# Fitting a nanobody to the toxin YoeB

This site on YoeB, a toxin from Enterobacterales, mixes hydrophobic side chains with charged ones and with exposed backbone. A binder has to cover the greasy surface while leaving the neighbouring polar groups either solvated or paired with a partner.

Target sequence: MPFSFDDAAARQNWEKGKSLSVPPAGMRKYHDWRRYVLGGRTPADAARLTGDMNYEQLRGNGNLYSVRLTQQHRVLFSVEGMTVKVLEIGGHY

Starting nanobody (VHH): QVQLQESGGGLVQAGGSLRLSCAASGNISSRDARGWYRQAPGKEREFVAAIAGSGIQVYADSVKGRFTISRDNAKNTVYLQMNSLKPEDTAVYYCASFTSSYWGQGTQVTVSS

A model of the two together, with the target as the first chain:
């Protein structure tokens, strides 16, 4: 019943420098958010519990969402059934 | 001044293919996440596909397996390859930037049976 994460490709891209570098505090938020979701929270509730993540649905419709890691960095993801598919870690505003 | 410019729309028979392009101005980062939406007459604009700066893609269920989104960061351009087209794919297709509020002007795709 908990959501799963499909984030291996996005994490590999971040580790290879294909996304903007995210400071350690931002990556701690990512890991805290991910941990809440894997522990049974929805992505939205997990964002609220982690705090200061500004969960939003992009363009008000569709299947694309973001949460904020820092003032300048975000996570772009989709929700497909019970899977959080992460498209990018460290996308810039 | 045009920020996003679509091209490649047209009339095609069912089962055919079209390739849409969306060129962005230099004011929009080549790493910007971009996508396609479409609007058929009398319907709300709906999500079709998106591609992150990294190249990771997402698709609406109605187009999975038939449409492919891609990007050429050097040209600041995103493409939508549409195969196995159906009459229900008939719509105006809009390019969208996710780091800004810009939409393209739209390009008409008409699929005849």
């Amino acid at each position: 019943m908990p959501f799963s994460f499909d984030d291996a490709a996005a994490r590999q891209n971040w580790e290879k420098g294909k996304s903007l570098s995210v400071p350690p505090a931002g990556m701690r938020k990512y890991h805290d958010w991910r941990r809440y979701v894997l522990g049974g929270r929805t992505p939205a509730d997990a964002a609220r519990l982690t705090g200061d993540m500004n969960y939003e649905q992009l363009r008000g419709n569709g299947n694309l969402y973001s949460v904020r890691l820092t003032q300048q960095h975000r996570v772009l993801f989709s929700v497909e059934g019970m899977t959080v598919k992460v498209l990018e870690i460290g996308g810039h505003y | 001044q045009v920020q996003l410019q679509e091209s490649g729309g047209g009339l095609v028979q069912a089962g055919g293919s079209l390739r849409l392009s969306c060129a962005a101005s230099g004011n929009i980062s080549s790493r910007d996440a971009r996508g396609w939406y479409r609007q058929a007459p009398g319907k709300e604009r709906e999500f079709v596909a998106a591609i992150a700066g990294s190249g990771i893609q997402v698709y609406a269920d109605s187009v999975k397996g038939r449409f492919t989104i891609s990007r050429d960061n050097a040209k600041n351009t995103v493409y939508l390859q549409m195969n196995s087209l159906k009459p229900e794919d008939t719509a105006v297709y809009y390019c969208a930037s996710f780091t800004s509020s810009y939409w393209g002007q739209g390009t008409q795709v008409t699929v005849s049976s």

Residues are numbered sequentially along each chain, not by an antibody scheme. All structures and outcomes here come from computed models of the interface, not from measurements.

At the start, the binder's CDR2 loop lies along the target's K85 and L87 and reaches its helix at A9 and A10. CDR3 and nearby framework residues gather around the target's R59. Each design is compared with the parent, meaning the best design up to that point.

## The CDR2 and CDR3 contacts

What's the verdict on S54N in the binder?

Prediction: Very unfavourable, with much weaker modelled binding. In the parent, S54 of CDR2 hydrogen-bonds to the backbone of the target's L87. With asparagine the complex cannot be placed reliably, so its contacts are unknown. The longer side chain may not fit where a compact hydroxyl does.

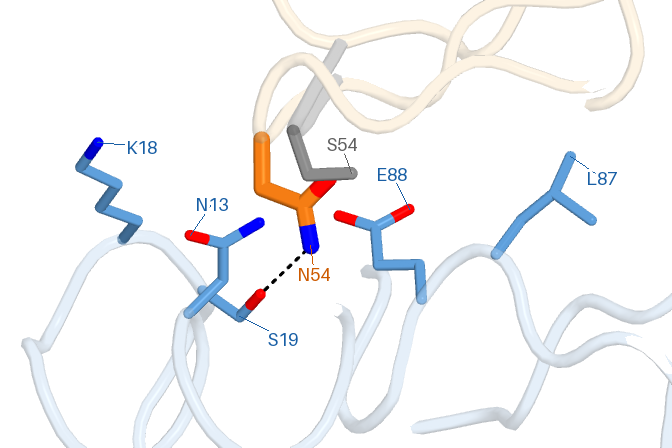
S54N near the target's N13, L87 and E88, with the old side chain gray, the new one orange and target residues blue. The close-ups each come from a single predicted structure, whose polar contacts are dashed; the text goes by what most predictions agree on, which may be fewer bonds.

In the computational model, does Y102F tighten or loosen the complex?

Prediction: Neither; the modelled complex is about as stable as before. This CDR3 residue bonds to the target's R59 through its backbone, which phenylalanine does equally well. The tyrosine hydroxyl appears dispensable, and the parent stays.

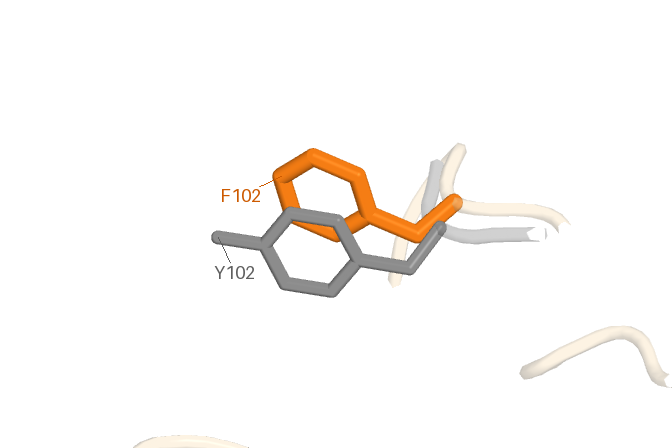
Y102F, with no target residue close enough to be drawn.

If you tried I56V, what outcome would you anticipate?

Prediction: A decline in computed binding. I56 in CDR2 spans the target's helix residues A9 and A10 and its strand residue L87. Valine, one carbon shorter, reaches only L87, and the lost hydrophobic contact with the helix probably explains the cost.

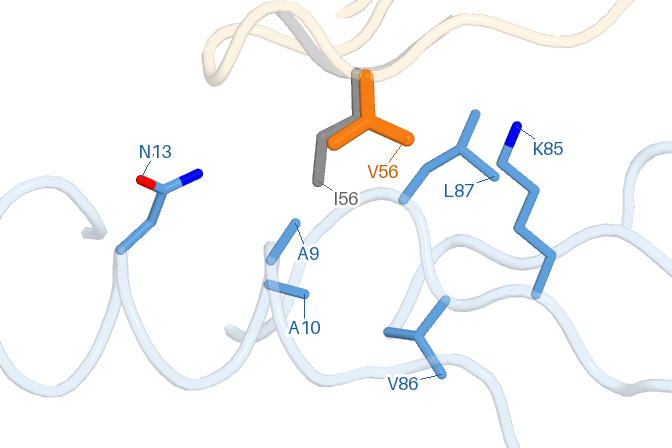
I56V beside the target's A9, A10 and L87.

Does V58M+F98D disrupt the binder's association with the target?

Prediction: Yes, modelled association is severely disrupted. The parent's V58 in CDR2 rests against the target's S78 and L87, while its F98 in CDR3 covers the target's L58, R59 and L64. The variant yields no dependable binding geometry. Putting a carboxylate among leucines is plausibly costly, and methionine may crowd its site, but the blame cannot be divided.

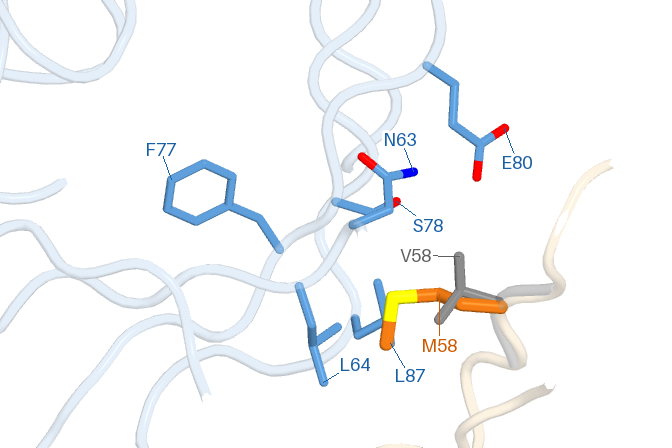
V58M near the target's L64, S78 and L87, with the variant laid onto the earlier design's pose.

What does A96D do to the interaction with the target?

Prediction: It loosens the modelled interaction. A96 in CDR3 only grazes the target's R59, whereas aspartate forms a salt bridge with it. However, R59 loses its hydrogen bond to the binder's S97 backbone and its contact with the binder's F98. The new ion pair seems to be worth less than the arrangement it displaces.

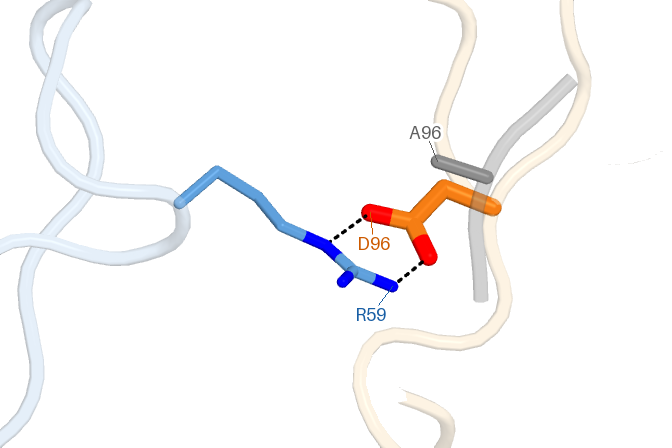
A96D next to the target's R59.

## Around the target's helix and L87

Does the G53N variant retain less affinity than the parent?

Prediction: Yes, it is expected to retain less. Glycine and asparagine at this CDR2 position both make only marginal contact with the target's E88, so the contacts do not explain the decline.

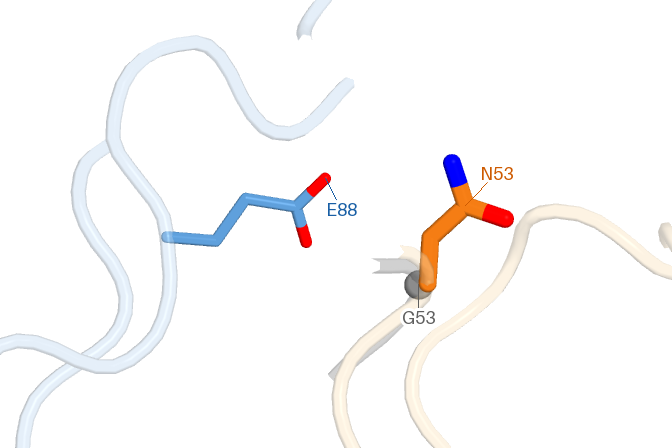
G53N near the target's E88.

What's the verdict on I56V+Y102F?

Prediction: Unfavourable, with weaker computed binding. The binder's V56 again misses the target's A9 and A10, while F102 keeps the backbone bond to the target's R59. In the framework, R45 loses its backbone bond to the target's N61, and F47 leaves the target's G62. The single substitutions point to I56V as the likely cause.

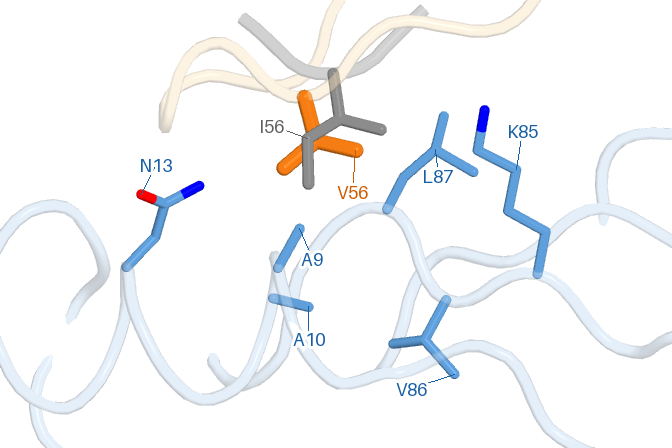
I56V in the I56V+Y102F design, near the target's A9, A10 and L87.

In the model, does I56N tighten or loosen the complex?

Prediction: It loosens the complex, and the binder's placement becomes uncertain. The parent's isoleucine sits among the target's A9, A10 and L87, whose side chains offer an amide no hydrogen bonds. Asparagine would probably give up water there with little in return.

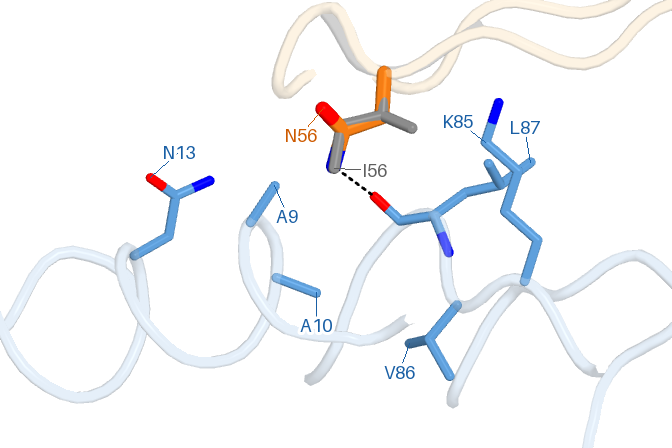
I56N among the target's A9, A10 and L87.

If you tried A52Y, what would you expect for binding?

Prediction: A steep decline. A52 in CDR2 sets its methyl group against the target's L87. With tyrosine, no trustworthy arrangement of the complex emerges, which suggests that there is too little room for a ring.

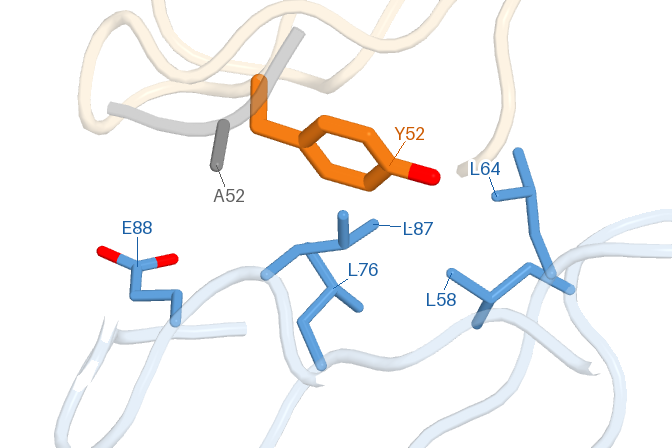
A52Y near the target's L64, L76, L87 and E88.

## The hydrophobic patches and their rim

Does F98I+T99L disrupt association with the target?

Prediction: No, modelled association is promoted, and this design becomes the parent. In CDR3, F98 contacts the target's L58, R59 and L64, while I98 keeps only L64. T99 merely brushes the target's R74 and H92, but L99 lies against its G91, H92 and Y93.

Elsewhere, the binder's S54 gains a hydrogen bond to the target's N13. The binder's V58 leaves the target's S78, and the S97 and S100 backbones release the target's R59. Covering the target's C-terminal residues may outweigh these losses, though neither substitution is tested alone.

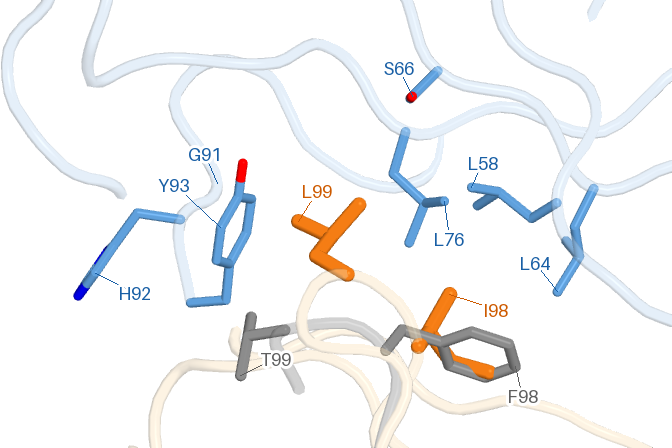
F98I+T99L near the target's L58, L64, G91, H92 and Y93.

What does I56V do to the interaction in this new parent?

Prediction: It loosens the computed interaction. Valine again keeps the target's L87 but falls short of A9 and A10, and the binder's L99 slips off the target's G91 and Y93. The binder's S97 and S100 regain their backbone bonds to the target's R59, but apparently this cannot compensate.

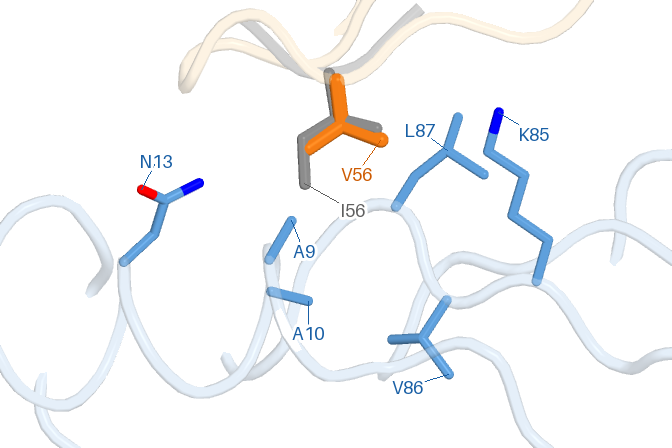
I56V on the F98I+T99L parent, beside the target's A9, A10 and L87.

Does the G53Y variant retain less affinity than the parent?

Prediction: No, it is expected to hold more, and it becomes the parent. The binder's G53 has a backbone bond to the target's E88, whereas Y53 only skims E88 and K18. The gains lie elsewhere: the binder's A52 meets the target's E88, its L99 meets the target's L58, and its S97 backbone bonds to the target's R59 again. The benefit may therefore be indirect. Asparagine here fares worse on the earlier parent, so simply replacing glycine is unlikely to be the explanation.

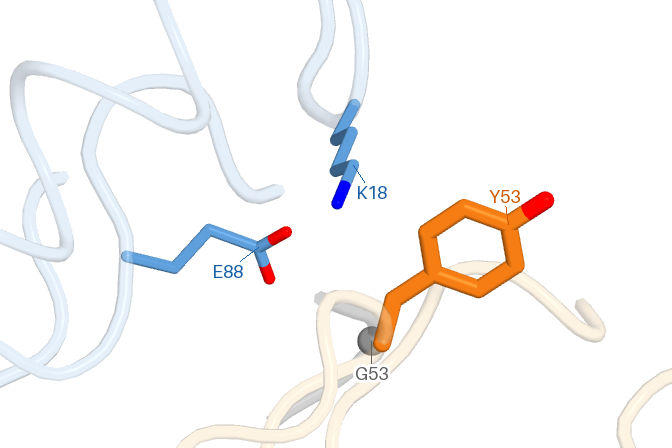
G53Y near the target's K18 and E88.

What's the verdict on I56Y+L99Y?

Prediction: Very unfavourable, with much weaker modelled binding. The binder's Y56 keeps the target's A9 and L87 but trades A10 for V86. Its Y99 keeps the target's R74, G91 and H92, trades L58 for L76, and hydrogen-bonds to E88.

The binder's S101 gains a bond to the target's R59, but backbone bonds from the binder's R45, Q57 and S97 disappear. Like charges also approach: the binder's D61 nears the target's E80, and its K64 nears the target's K85. The rings may push the whole interface out of register, and either could be responsible.

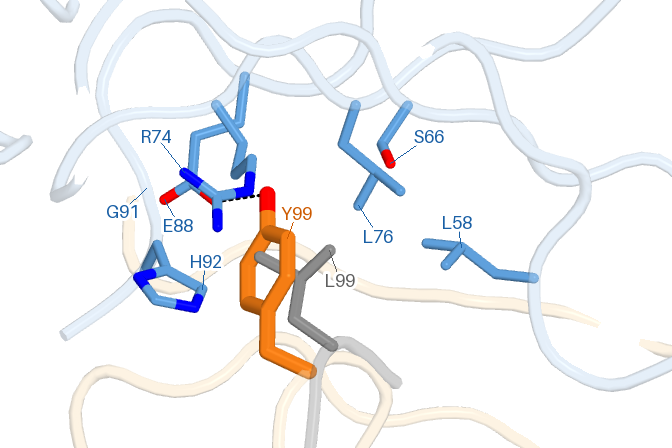
L99Y in the I56Y+L99Y design, near the target's R74, L76, E88, G91 and H92.

In the model, does V58I tighten or loosen the complex?

Prediction: It loosens the complex. Both side chains touch the target's L87. The binder's Y37 gains contact with the target's G60, and its Y53 and S54 with the target's K18, but its S97 and S100 lose their backbone bonds to the target's R59. The extra carbon may shift the binder without adding useful contact of its own.

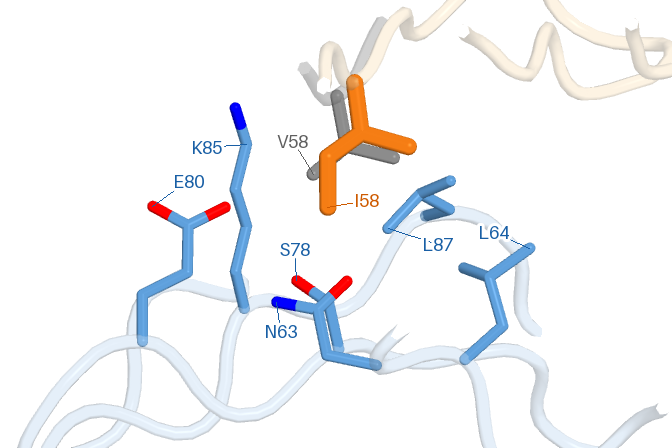
V58I near the target's L64, S78 and L87.

## Small side chains near the target's R59 and E88

If you tried S101G, what outcome would you anticipate?

Prediction: Essentially no change in computed binding, so the parent stays. Serine and glycine at this CDR3 position both have little contact with the target's R59. The binder's S97 and S100 lose their bonds to R59 and its L99 leaves the target's L58, so such losses do not always carry a penalty.

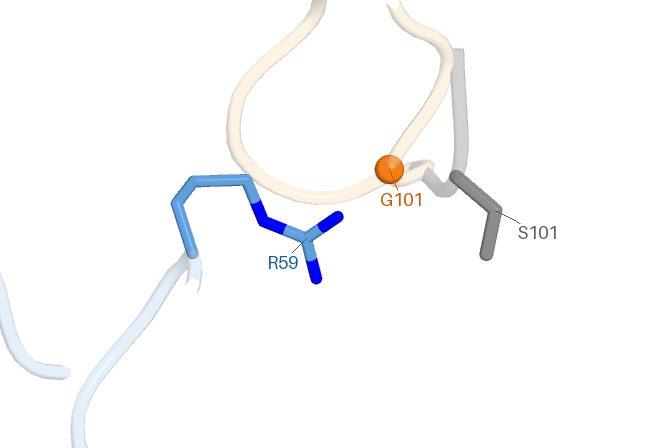
S101G near the target's R59.

Does S54D disrupt association with the target?

Prediction: Yes, modelled association is disrupted. Aspartate preserves serine's contact and hydrogen bond with the target's N13, but brings a negative charge close to the target's E88. The binder also loses backbone bonds from R45 and S100, and L99's contact with the target's L58. Repulsion probably contributes, although the setback with neutral asparagine suggests that size matters too.

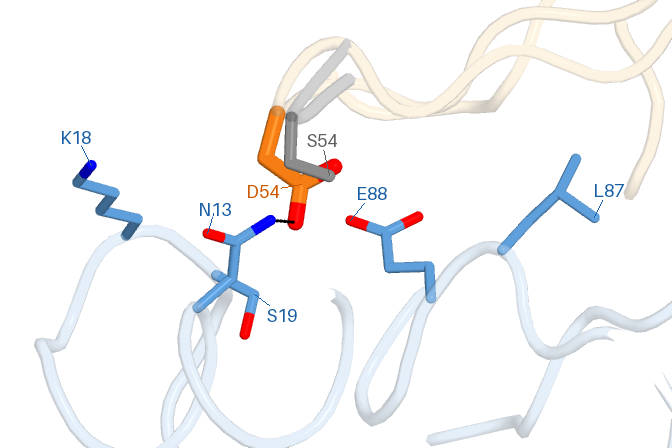
S54D near the target's N13, K18 and E88.

What does S101A do to the interaction?

Prediction: Nothing notable; the modelled interaction holds, and the parent stays. Like serine, the binder's alanine sits at the fringe of the target's R59. Together with the glycine result, this suggests that the hydroxyl contributes little.

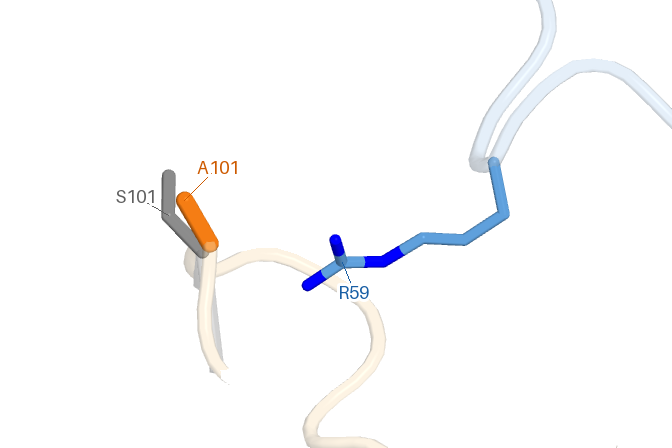
S101A near the target's R59.

Does the A52S variant retain less affinity than the parent?

Prediction: No, it is expected to hold more, and it replaces the parent. Serine keeps alanine's contacts with the target's L87 and E88 and adds hydrogen bonds to the L87 backbone and to E88. The binder's S54 also gains a bond to the target's E88 and contact with its K18. A hydroxyl seems to satisfy these polar groups within a space too tight for tyrosine.

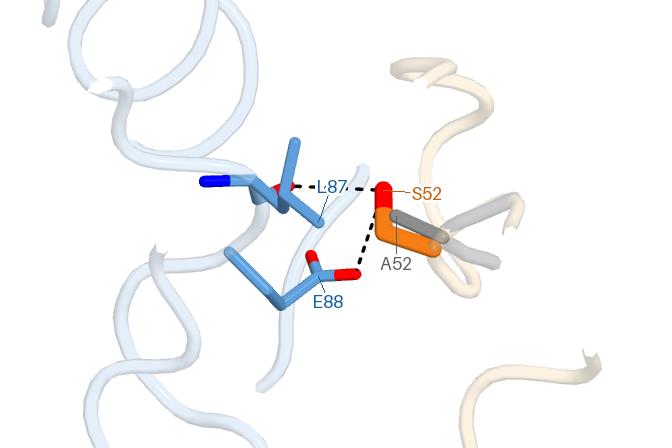
A52S beside the target's L87 and E88.

## The assembled interface

The best design carries A52S+G53Y+F98I+T99L. It is predicted to bind far better than the starting nanobody, and its interface is modelled with confidence.

Final sequence: QVQLQESGGGLVQAGGSLRLSCAASGNISSRDARGWYRQAPGKEREFVAAISYSGIQVYADSVKGRFTISRDNAKNTVYLQMNSLKPEDTAVYYCASILSSYWGQGTQVTVSS

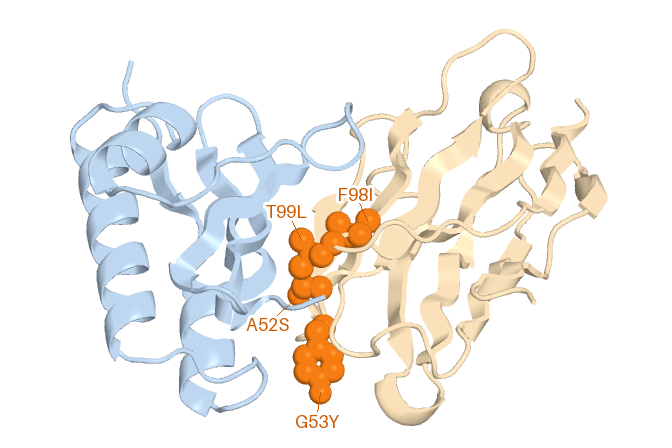
The whole final complex, with the target pale blue, the binder pale orange and side chains that differ from the start as orange spheres.

## What YoeB wants from a binder

In CDR2, the predictions favor small, neutral hydroxyl side chains at binder positions 52 and 54, where they bond with the target's N13, L87 backbone and E88. They favor isoleucine at 56 to span the target's A9, A10 and L87, and valine at 58 against L87. Tyrosine is preferred at 53, for reasons its own contacts leave unclear.

In CDR3, they favor the aliphatic pair I98 and L99, which covers the target's L58, L64 and G91 to Y93. The binder's S97 and S100 backbones, with framework Y37 and W103, hold the target's R59, while the binder's K64 pairs with the target's E80. Binder positions 101 and 102 tolerate the small changes tried.

The predictions argue against a ring at binder position 52, asparagine or aspartate at 54, a shorter or polar side chain at 56, and extra bulk at 58. They also disfavor the tyrosine pair at 56 and 99, and aspartate at 96 despite its salt bridge. In these models, a new contact is best judged together with what it displaces across the rest of the interface.